Side-chain replacements in a minibinder against an ester cyclase

Target, an ester cyclase from Pseudomonadota: MLAPSWEDIPLAPGQAAGPEGIKPIIRMLAQAFPDVQIVVHDMIQELGRIAARAEISGTHLCEIFGIAPTGKKVSFRLHEFHVLEDGRLITTWHMEDWFGLFLQLGQFPPQA

Starting binder: PSLEAKAVALIIILRGKIAGPANGKDEKEVDRLAKELQELINKGASDEEVEEAADKLEDAVYN

Co-folded model of the target and the binder:
């Protein structure tokens, strides 16, 4: 359970702060990738500070980011750093490999 | 399940897999419960079944 004051860093354009704000982002992923799975491959922790190496995977069956469904199976990396306080996550810094996703969906690199 | 129930469950899975071990909980039990929840999502289980499994995972992570 996320803390009520949980910070997601950075916020996407239009994302509301806090635990309610991440729900539309995850809904977008679950819509585009109905079989979406998130796997944590590795985690290092020290006294409430956490680094996580994770992966998001699924099959591209609905429009996302203006890209029509391709039917392709994709996976892309999610790396996160967290602060845990009183048993709850209060801060998350995140980086998704969106470029890797777009490459798999045929968007990059531009044709020469 | 509904898109909302699925989204909430996916948040619970990801955050539980991180917070569970960080809270000193049994990683094997957390992983088992997360896998069960994911399987319910994948097979199209009802919102009630998904929410019940999500509650079990949250309990294991935070209590």
């Amino acid at each position: 359970m996320l803390a009520p004051s949980w910070e997601d860093i950075p916020l996407a354009p239009g994302q509301a702060a806090g635990p309610e704000g991440i729900k539309p982002i995850i809904r977008m992923l679950a819509q585009a990738f109905p079989d979406v799975q998130i796997v944590v491959h590795d985690m290092i922790q020290e006294l409430g500070r956490i680094a996580a190496r994770a992966e998001i995977s699924g099959t591209h069956l609905c429009e996302i980011f203006g890209i029509a469904p391709t039917g392709k199976k994709v996976s892309f990396r999610l790396h996160e750093f967290h602060v845990l306080e009183d048993g709850r996550l209060i801060t998350t810094w995140h980086m998704e490999d969106w470029f890797g996703l777009f490459l798999q969906l045929g968007q990059f690199p531009p044709q020469a | 399940p509904s898109l909302e129930a699925k989204a909430v469950a996916l948040i619970i899975i990801l955050r539980g897999k991180i917070a569970g071990p960080a809270n000193g909980k049994d990683e094997k039990e957390v992983d088992r419960l997360a896998k069960e929840l994911q399987e319910l999502i994948n097979k199209g289980a009802s919102d009630e079944e998904v929410e019940e499994a999500a509650d079990k995972l949250e309990d294991a992570v935070y209590n």

All structures were modeled, and every effect on binding is a prediction drawn from them, not a measurement.

Round 1. With L3E in place, the binder was predicted to underperform the starting design. In the binder's first helix, L3 had rested against target R27, A30 and Q31, whereas glutamate only grazed R27. Nonpolar coverage of this helical patch apparently mattered more than an opposite charge near the arginine.

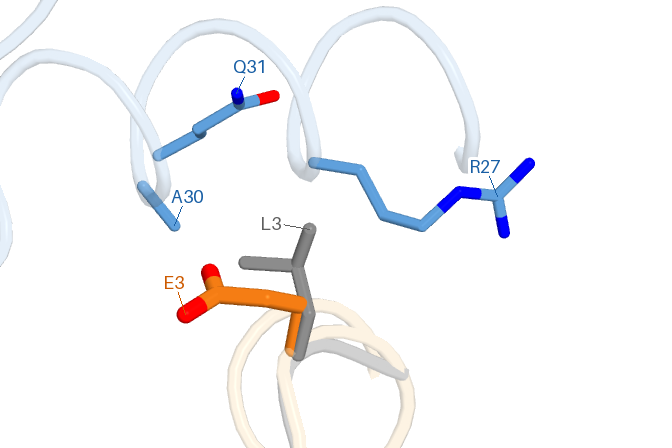
L3E beside target R27, A30 and Q31, with the old side chain gray, the new one orange and target residues blue. Only one of the repeated predictions is pictured each time, with dashes for its possible hydrogen bonds; a bond that most other predictions lack is treated as absent in the text.

Round 2. The V8D variant was set against the starting design, and its predicted binding was superior. Aspartate gave up most of valine's contact with target K23, while binder E4 gained packing against target R27. A negative charge may have suited this basic surface, although the aspartate formed no salt bridge in this model. V8D was carried forward.

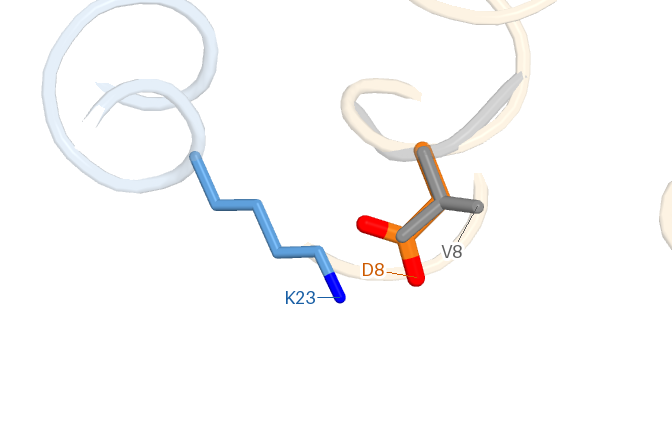
V8D beside target K23.

Round 3. Once K17Q and P21F were introduced, the target was expected to find the binder a tighter partner than the best design so far. Q17 settled against target V40, which lysine had only brushed. F21 kept proline's contact with target M43 and backbone hydrogen bond to Q45, and added packing against I44, Q45 and I50. Broader coverage of this largely nonpolar strand surface was a plausible cause, though neither replacement was tested alone. Both were kept.

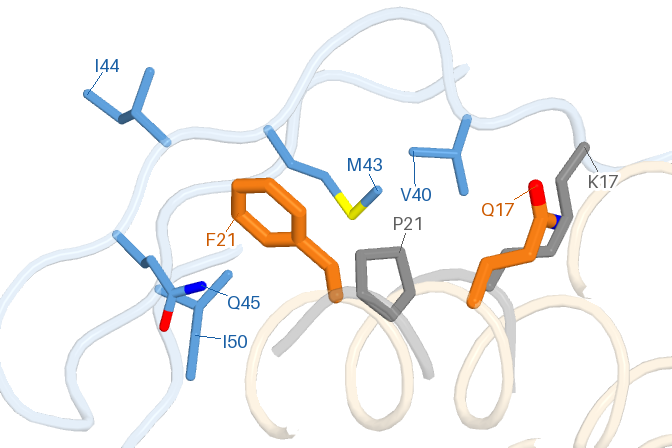
P21F and K17Q with target V40, M43, I44, Q45 and I50.

Round 4. L10A was flagged as probably looser in the models than the best design so far. Leucine had lain against target I26, while alanine made no lasting contact, and several neighboring binder residues lost contacts too. A new salt bridge from binder D8 to target R27 apparently did not make up for the missing hydrophobic bulk.

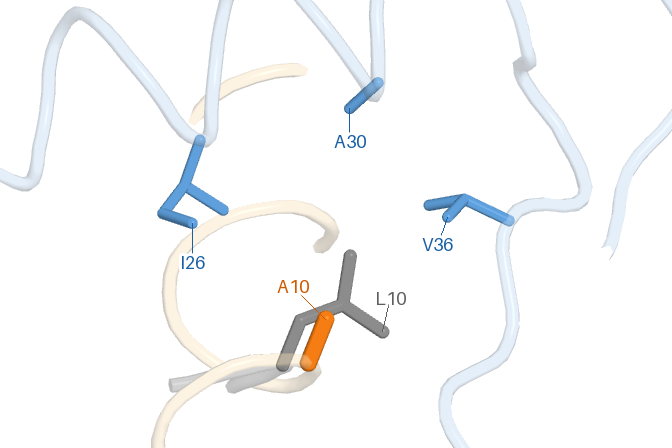
L10A with target I26, A30 and V36.

Round 5. With L3V, D8S and A22L in place, the binder was predicted to fall far short of the best design so far. The shorter V3 lost target A30, and S8 lacked both the charge and any stable contact. L22 added target Q45, but binder L14, R15 and I18 lost target I38, L89 and A52, respectively. The helix may have been reseated, with no single replacement identifiable as the cause.

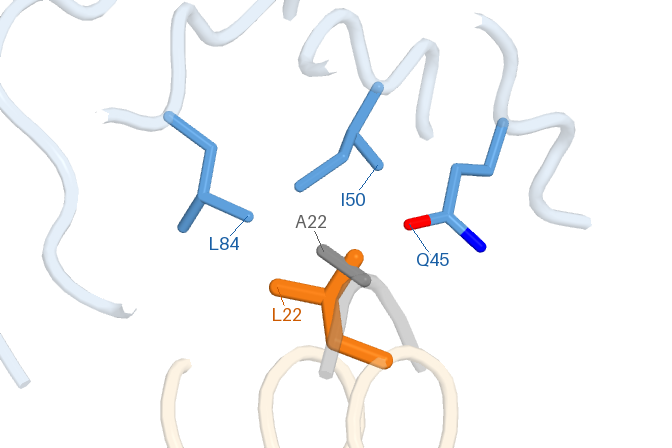
A22L with target Q45, I50 and L84.

Round 6. The G16L, E58S variant was compared with the best design so far, and its computed binding was inferior. Leucine, like glycine, scarcely reached target M1. In the binder's third helix, serine gave up the packing that E58 had made on M1, the only evident loss at the interface.

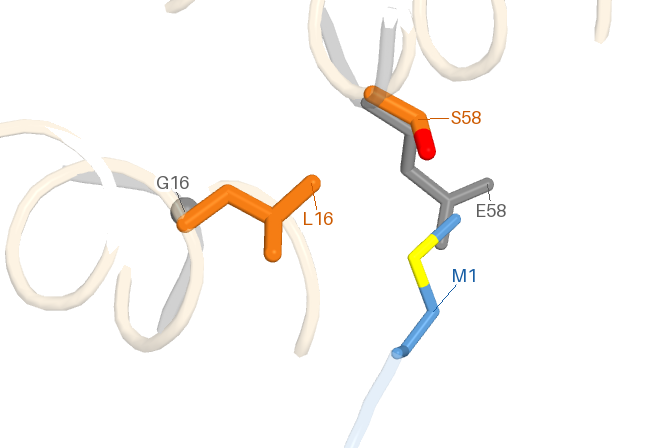
E58S and G16L near target M1.

Round 7. Given A19W, F21H and Q38H, the binder was expected to be a much looser partner than the best design so far. W19 reached target L84 and G87, and H38, in the second helix, hydrogen-bonded to the backbone of target I38. H21, however, kept only target M43, and binder N23 lost its hydrogen bond to target G87. The new contacts seemingly could not offset such losses.

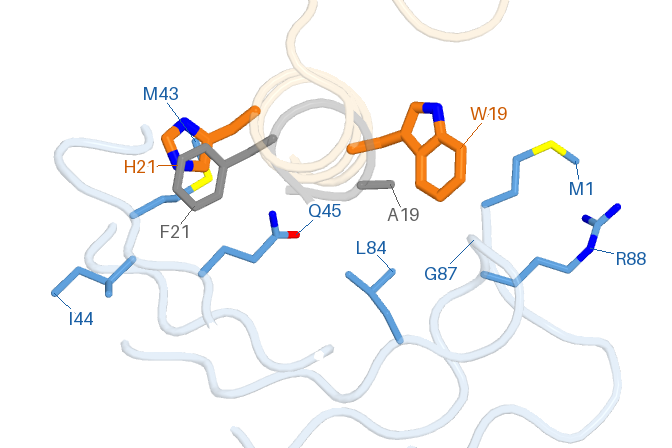
F21H and A19W with target M43, I44, Q45, L84 and G87.

Round 8. I18W was flagged as probably binding far more weakly in the models than the best design so far. Isoleucine had nestled among target M43, I50, A52, H82 and L89. With tryptophan, no reliable bound arrangement emerged, suggesting that the pocket was too small for an indole ring.

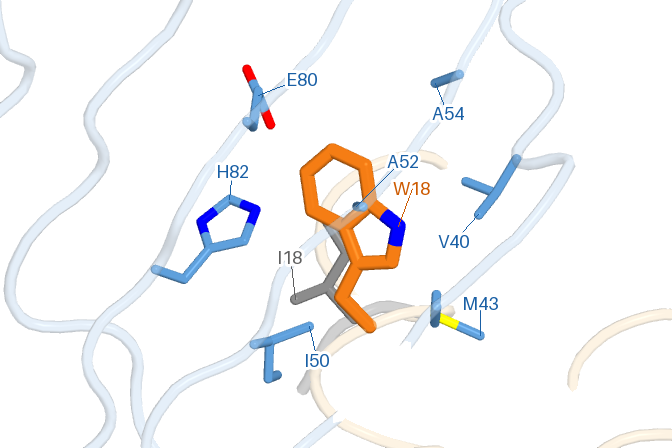
I18W with target M43, I50, A52 and H82.

Round 9. With A7V, L14F and R15Y in place, the binder was predicted to outbind the best design so far. V7 added target K23 to alanine's contacts with I26 and R27. F14 extended from target I38 to V40, L78 and E80. Y15 gave up arginine's contact with target M1 and salt bridge to E80, but kept L2 and L89 and gained W6. Binder E4 and D8 formed salt bridges with target R27 and K23. Fuller nonpolar packing probably contributed, and all three replacements were carried forward as a set.

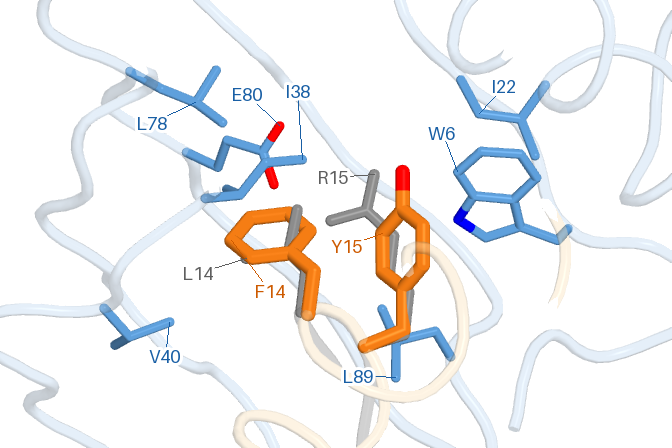
R15Y and L14F with target W6, I38, V40, L78, E80 and L89.

Round 10. The E4D, F21G, Y62N variant was set against the best design so far, and its predicted binding was inferior. D4 preserved the salt bridge to target R27, but G21 retained only the backbone hydrogen bond to target Q45. N62 lost tyrosine's packing and hydrogen bonds at target M1 and G87, barely reaching M1. Removing either ring could have been responsible.

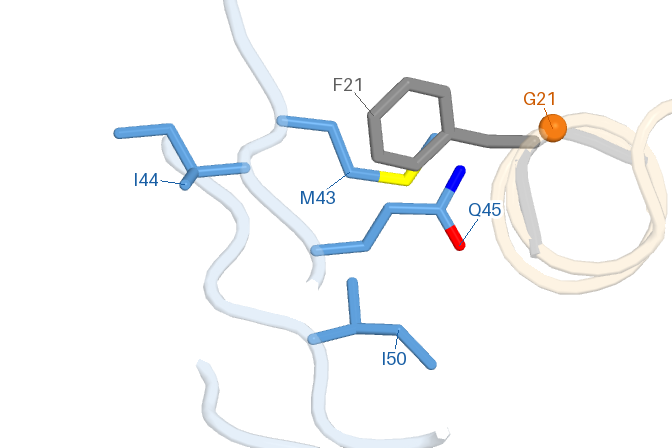
F21G with target M43, I44, Q45 and I50.

Round 11. After V7L and F21L, the target was expected to find the binder a looser partner than the best design so far. L7 lost target R27, L21 lost target I44, and binder I11 came away from target K23 and I26. Both sites stayed hydrophobic, so shape was the likelier issue.

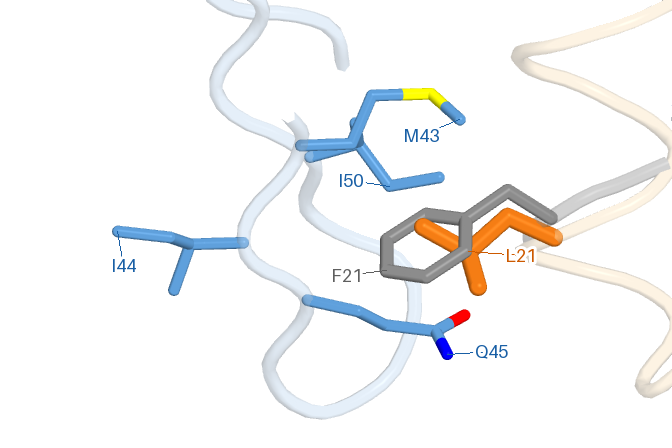
F21L with target M43, I44, Q45 and I50.

Round 12. N23L was flagged as probably indistinguishable in predicted binding from the best design so far. Leucine lay against target L84 and G87, where asparagine had only skimmed G87, while binder L10 lost target V36. These changes may have canceled out, and N23 was retained.

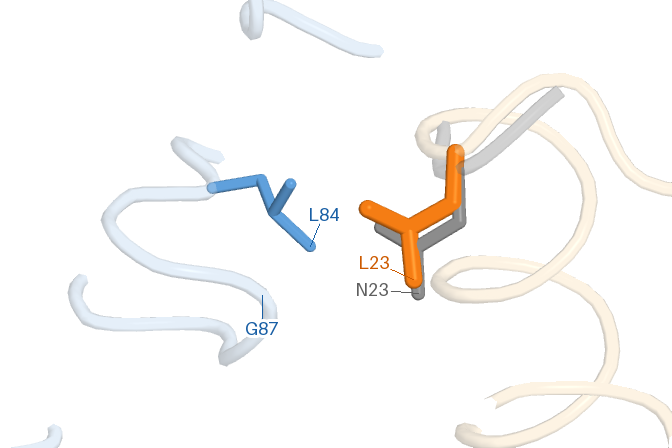
N23L with target L84 and G87.

Round 13. With I12F and I18Q in place, the binder was predicted to underperform the best design so far by a wide margin. F12 touched target M1 as isoleucine had. Q18 hydrogen-bonded to target H82 and reached M43 and A52, but lost I50 and L89. Burying a polar amide in this mostly nonpolar pocket was a likely cost, though it was not isolated.

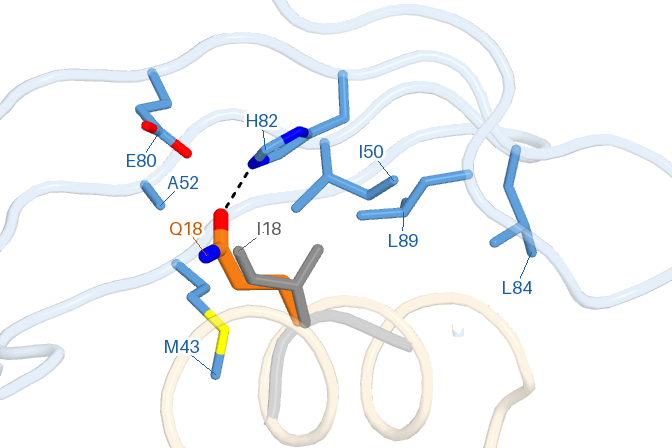
I18Q with target M43, I50, A52, H82 and L89.

Round 14. The I12T, F21K variant was compared with the best design so far, and its computed binding was about equal. T12 still met target M1. K21 preserved packing on target M43, I44 and I50 and the backbone hydrogen bond to Q45, suggesting that lysine's long aliphatic stem could stand in for the ring. Neither replacement was kept.

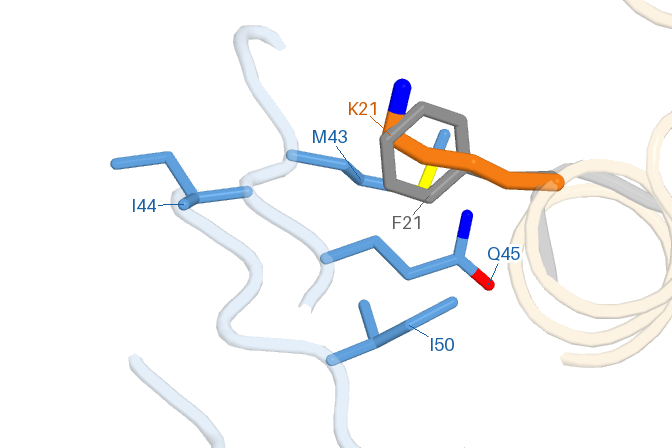
F21K with target M43, I44, Q45 and I50.

Round 15. Carrying F14A and V61E, the binder was expected to be a looser partner than the best design so far. A14 kept target I38 but lost V40, L78 and E80. E61 gave up valine's hold on target M1, which binder E58 also lost. Both replacements removed nonpolar contact, and either could have explained the decline.

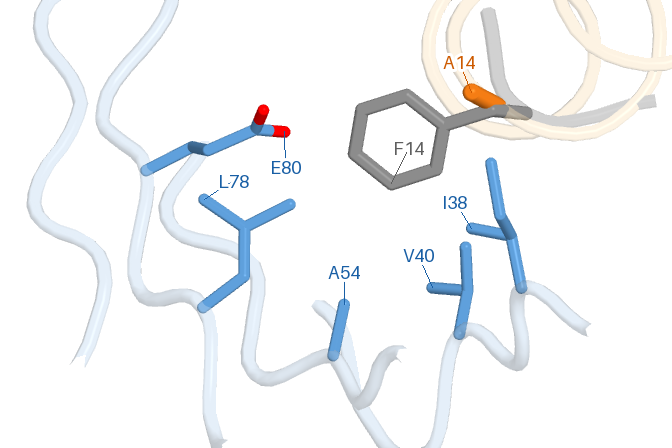
F14A with target I38, V40, L78 and E80.

Round 16. L3M, V7S and A22V were flagged together as probably looser in the models than the best design so far. M3 and V22 reproduced their predecessors' contacts. S7 lost target K23, and the salt bridges from binder E4 and D8 disappeared, hinting at poorer seating along the target helix.

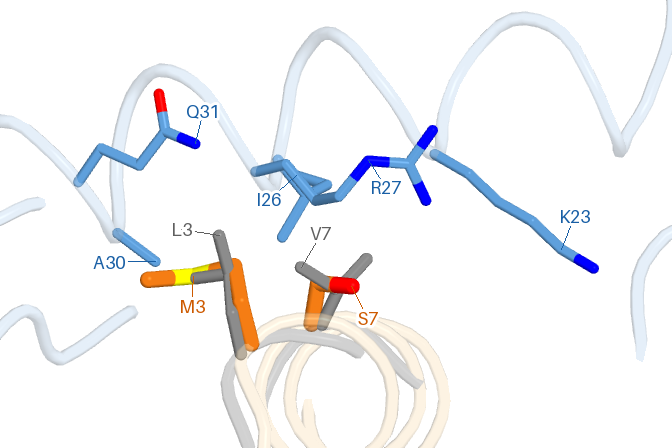
L3M and V7S with target K23, I26, R27, A30 and Q31.

Round 17. With E4Q, Y15W and F21M in place, the binder was predicted to trail the best design so far substantially. Q4 reduced the salt bridge with target R27 to a hydrogen bond, and M21 lost target I44. W15 reached target I22 and I26 while binder I11 lost both, as though the larger ring had displaced its neighbor. The salt bridge from binder D8 also vanished.

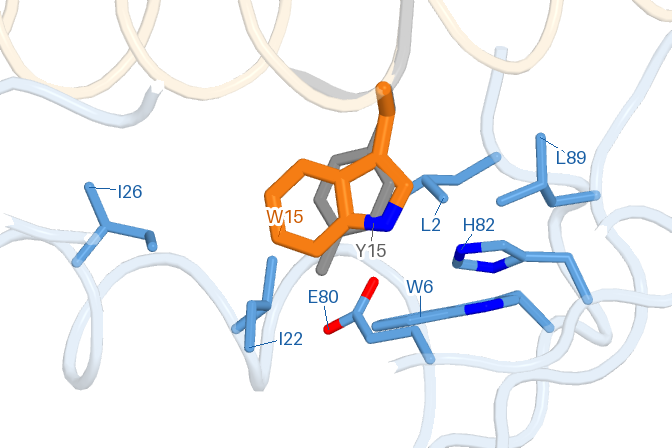
Y15W with target L2, W6, I22, I26 and L89.

Round 18. The D8N, F21H, Y62W variant was set against the best design so far, and its predicted binding was inferior. Neutral N8 lost the salt bridge to target K23, and H21 packed only on target M43, keeping its backbone hydrogen bond. W62 exchanged tyrosine's contacts with target M1 and G87 for packing on R88. Any of these could have contributed.

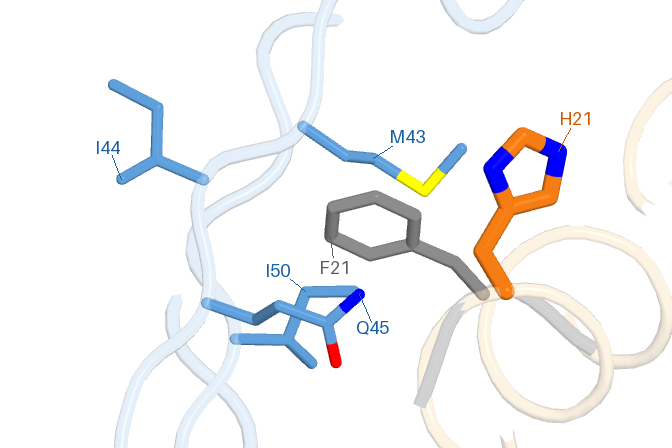
F21H with target M43, I44, Q45 and I50.

The best design overall came from round 9 and carried A7V, V8D, L14F, R15Y, K17Q and P21F. It was predicted to bind far better than the starting design, with a confidently modeled interface.

Final binder: PSLEAKVDALIIIFYGQIAGFANGKDEKEVDRLAKELQELINKGASDEEVEEAADKLEDAVYN

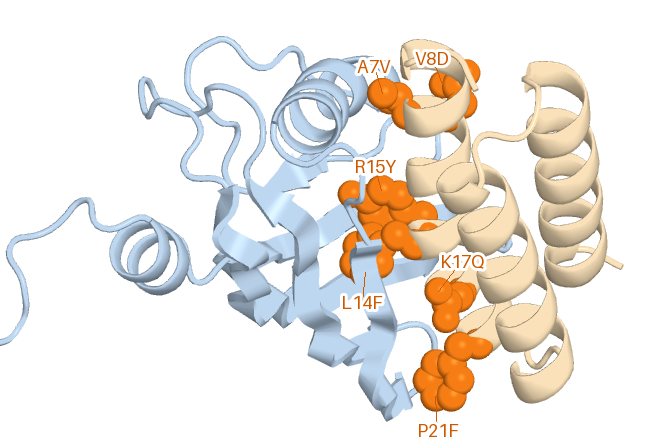
The final complex, with the target pale blue, the binder pale orange and side chains that differ from the start as orange spheres.

The predictions favored a binder whose first helix presented a closely fitted nonpolar face. Binder L3, V7, L10 and I11 covered the target helix from I22 to Q31, with acidic residues at binder positions 4 and 8 facing target R27 and K23. Binder F14 spanned target I38, V40, L78 and E80, Y15 met L2, W6 and L89, and a compact isoleucine at position 18 sat among target I50, H82 and L89. Binder position 21 fared best with phenylalanine or lysine, the only residues tried that reached target I44. From the third helix, binder E58, V61 and Y62 covered target M1.

The predictions disfavored glutamate at binder position 3, alanine at 10 and, most strongly, tryptophan at 18. Less certainly, because other replacements accompanied them, they argued against glutamine at 18, alanine at 14, tryptophan at 15, neutral residues at 4 or 8, and replacing Y62.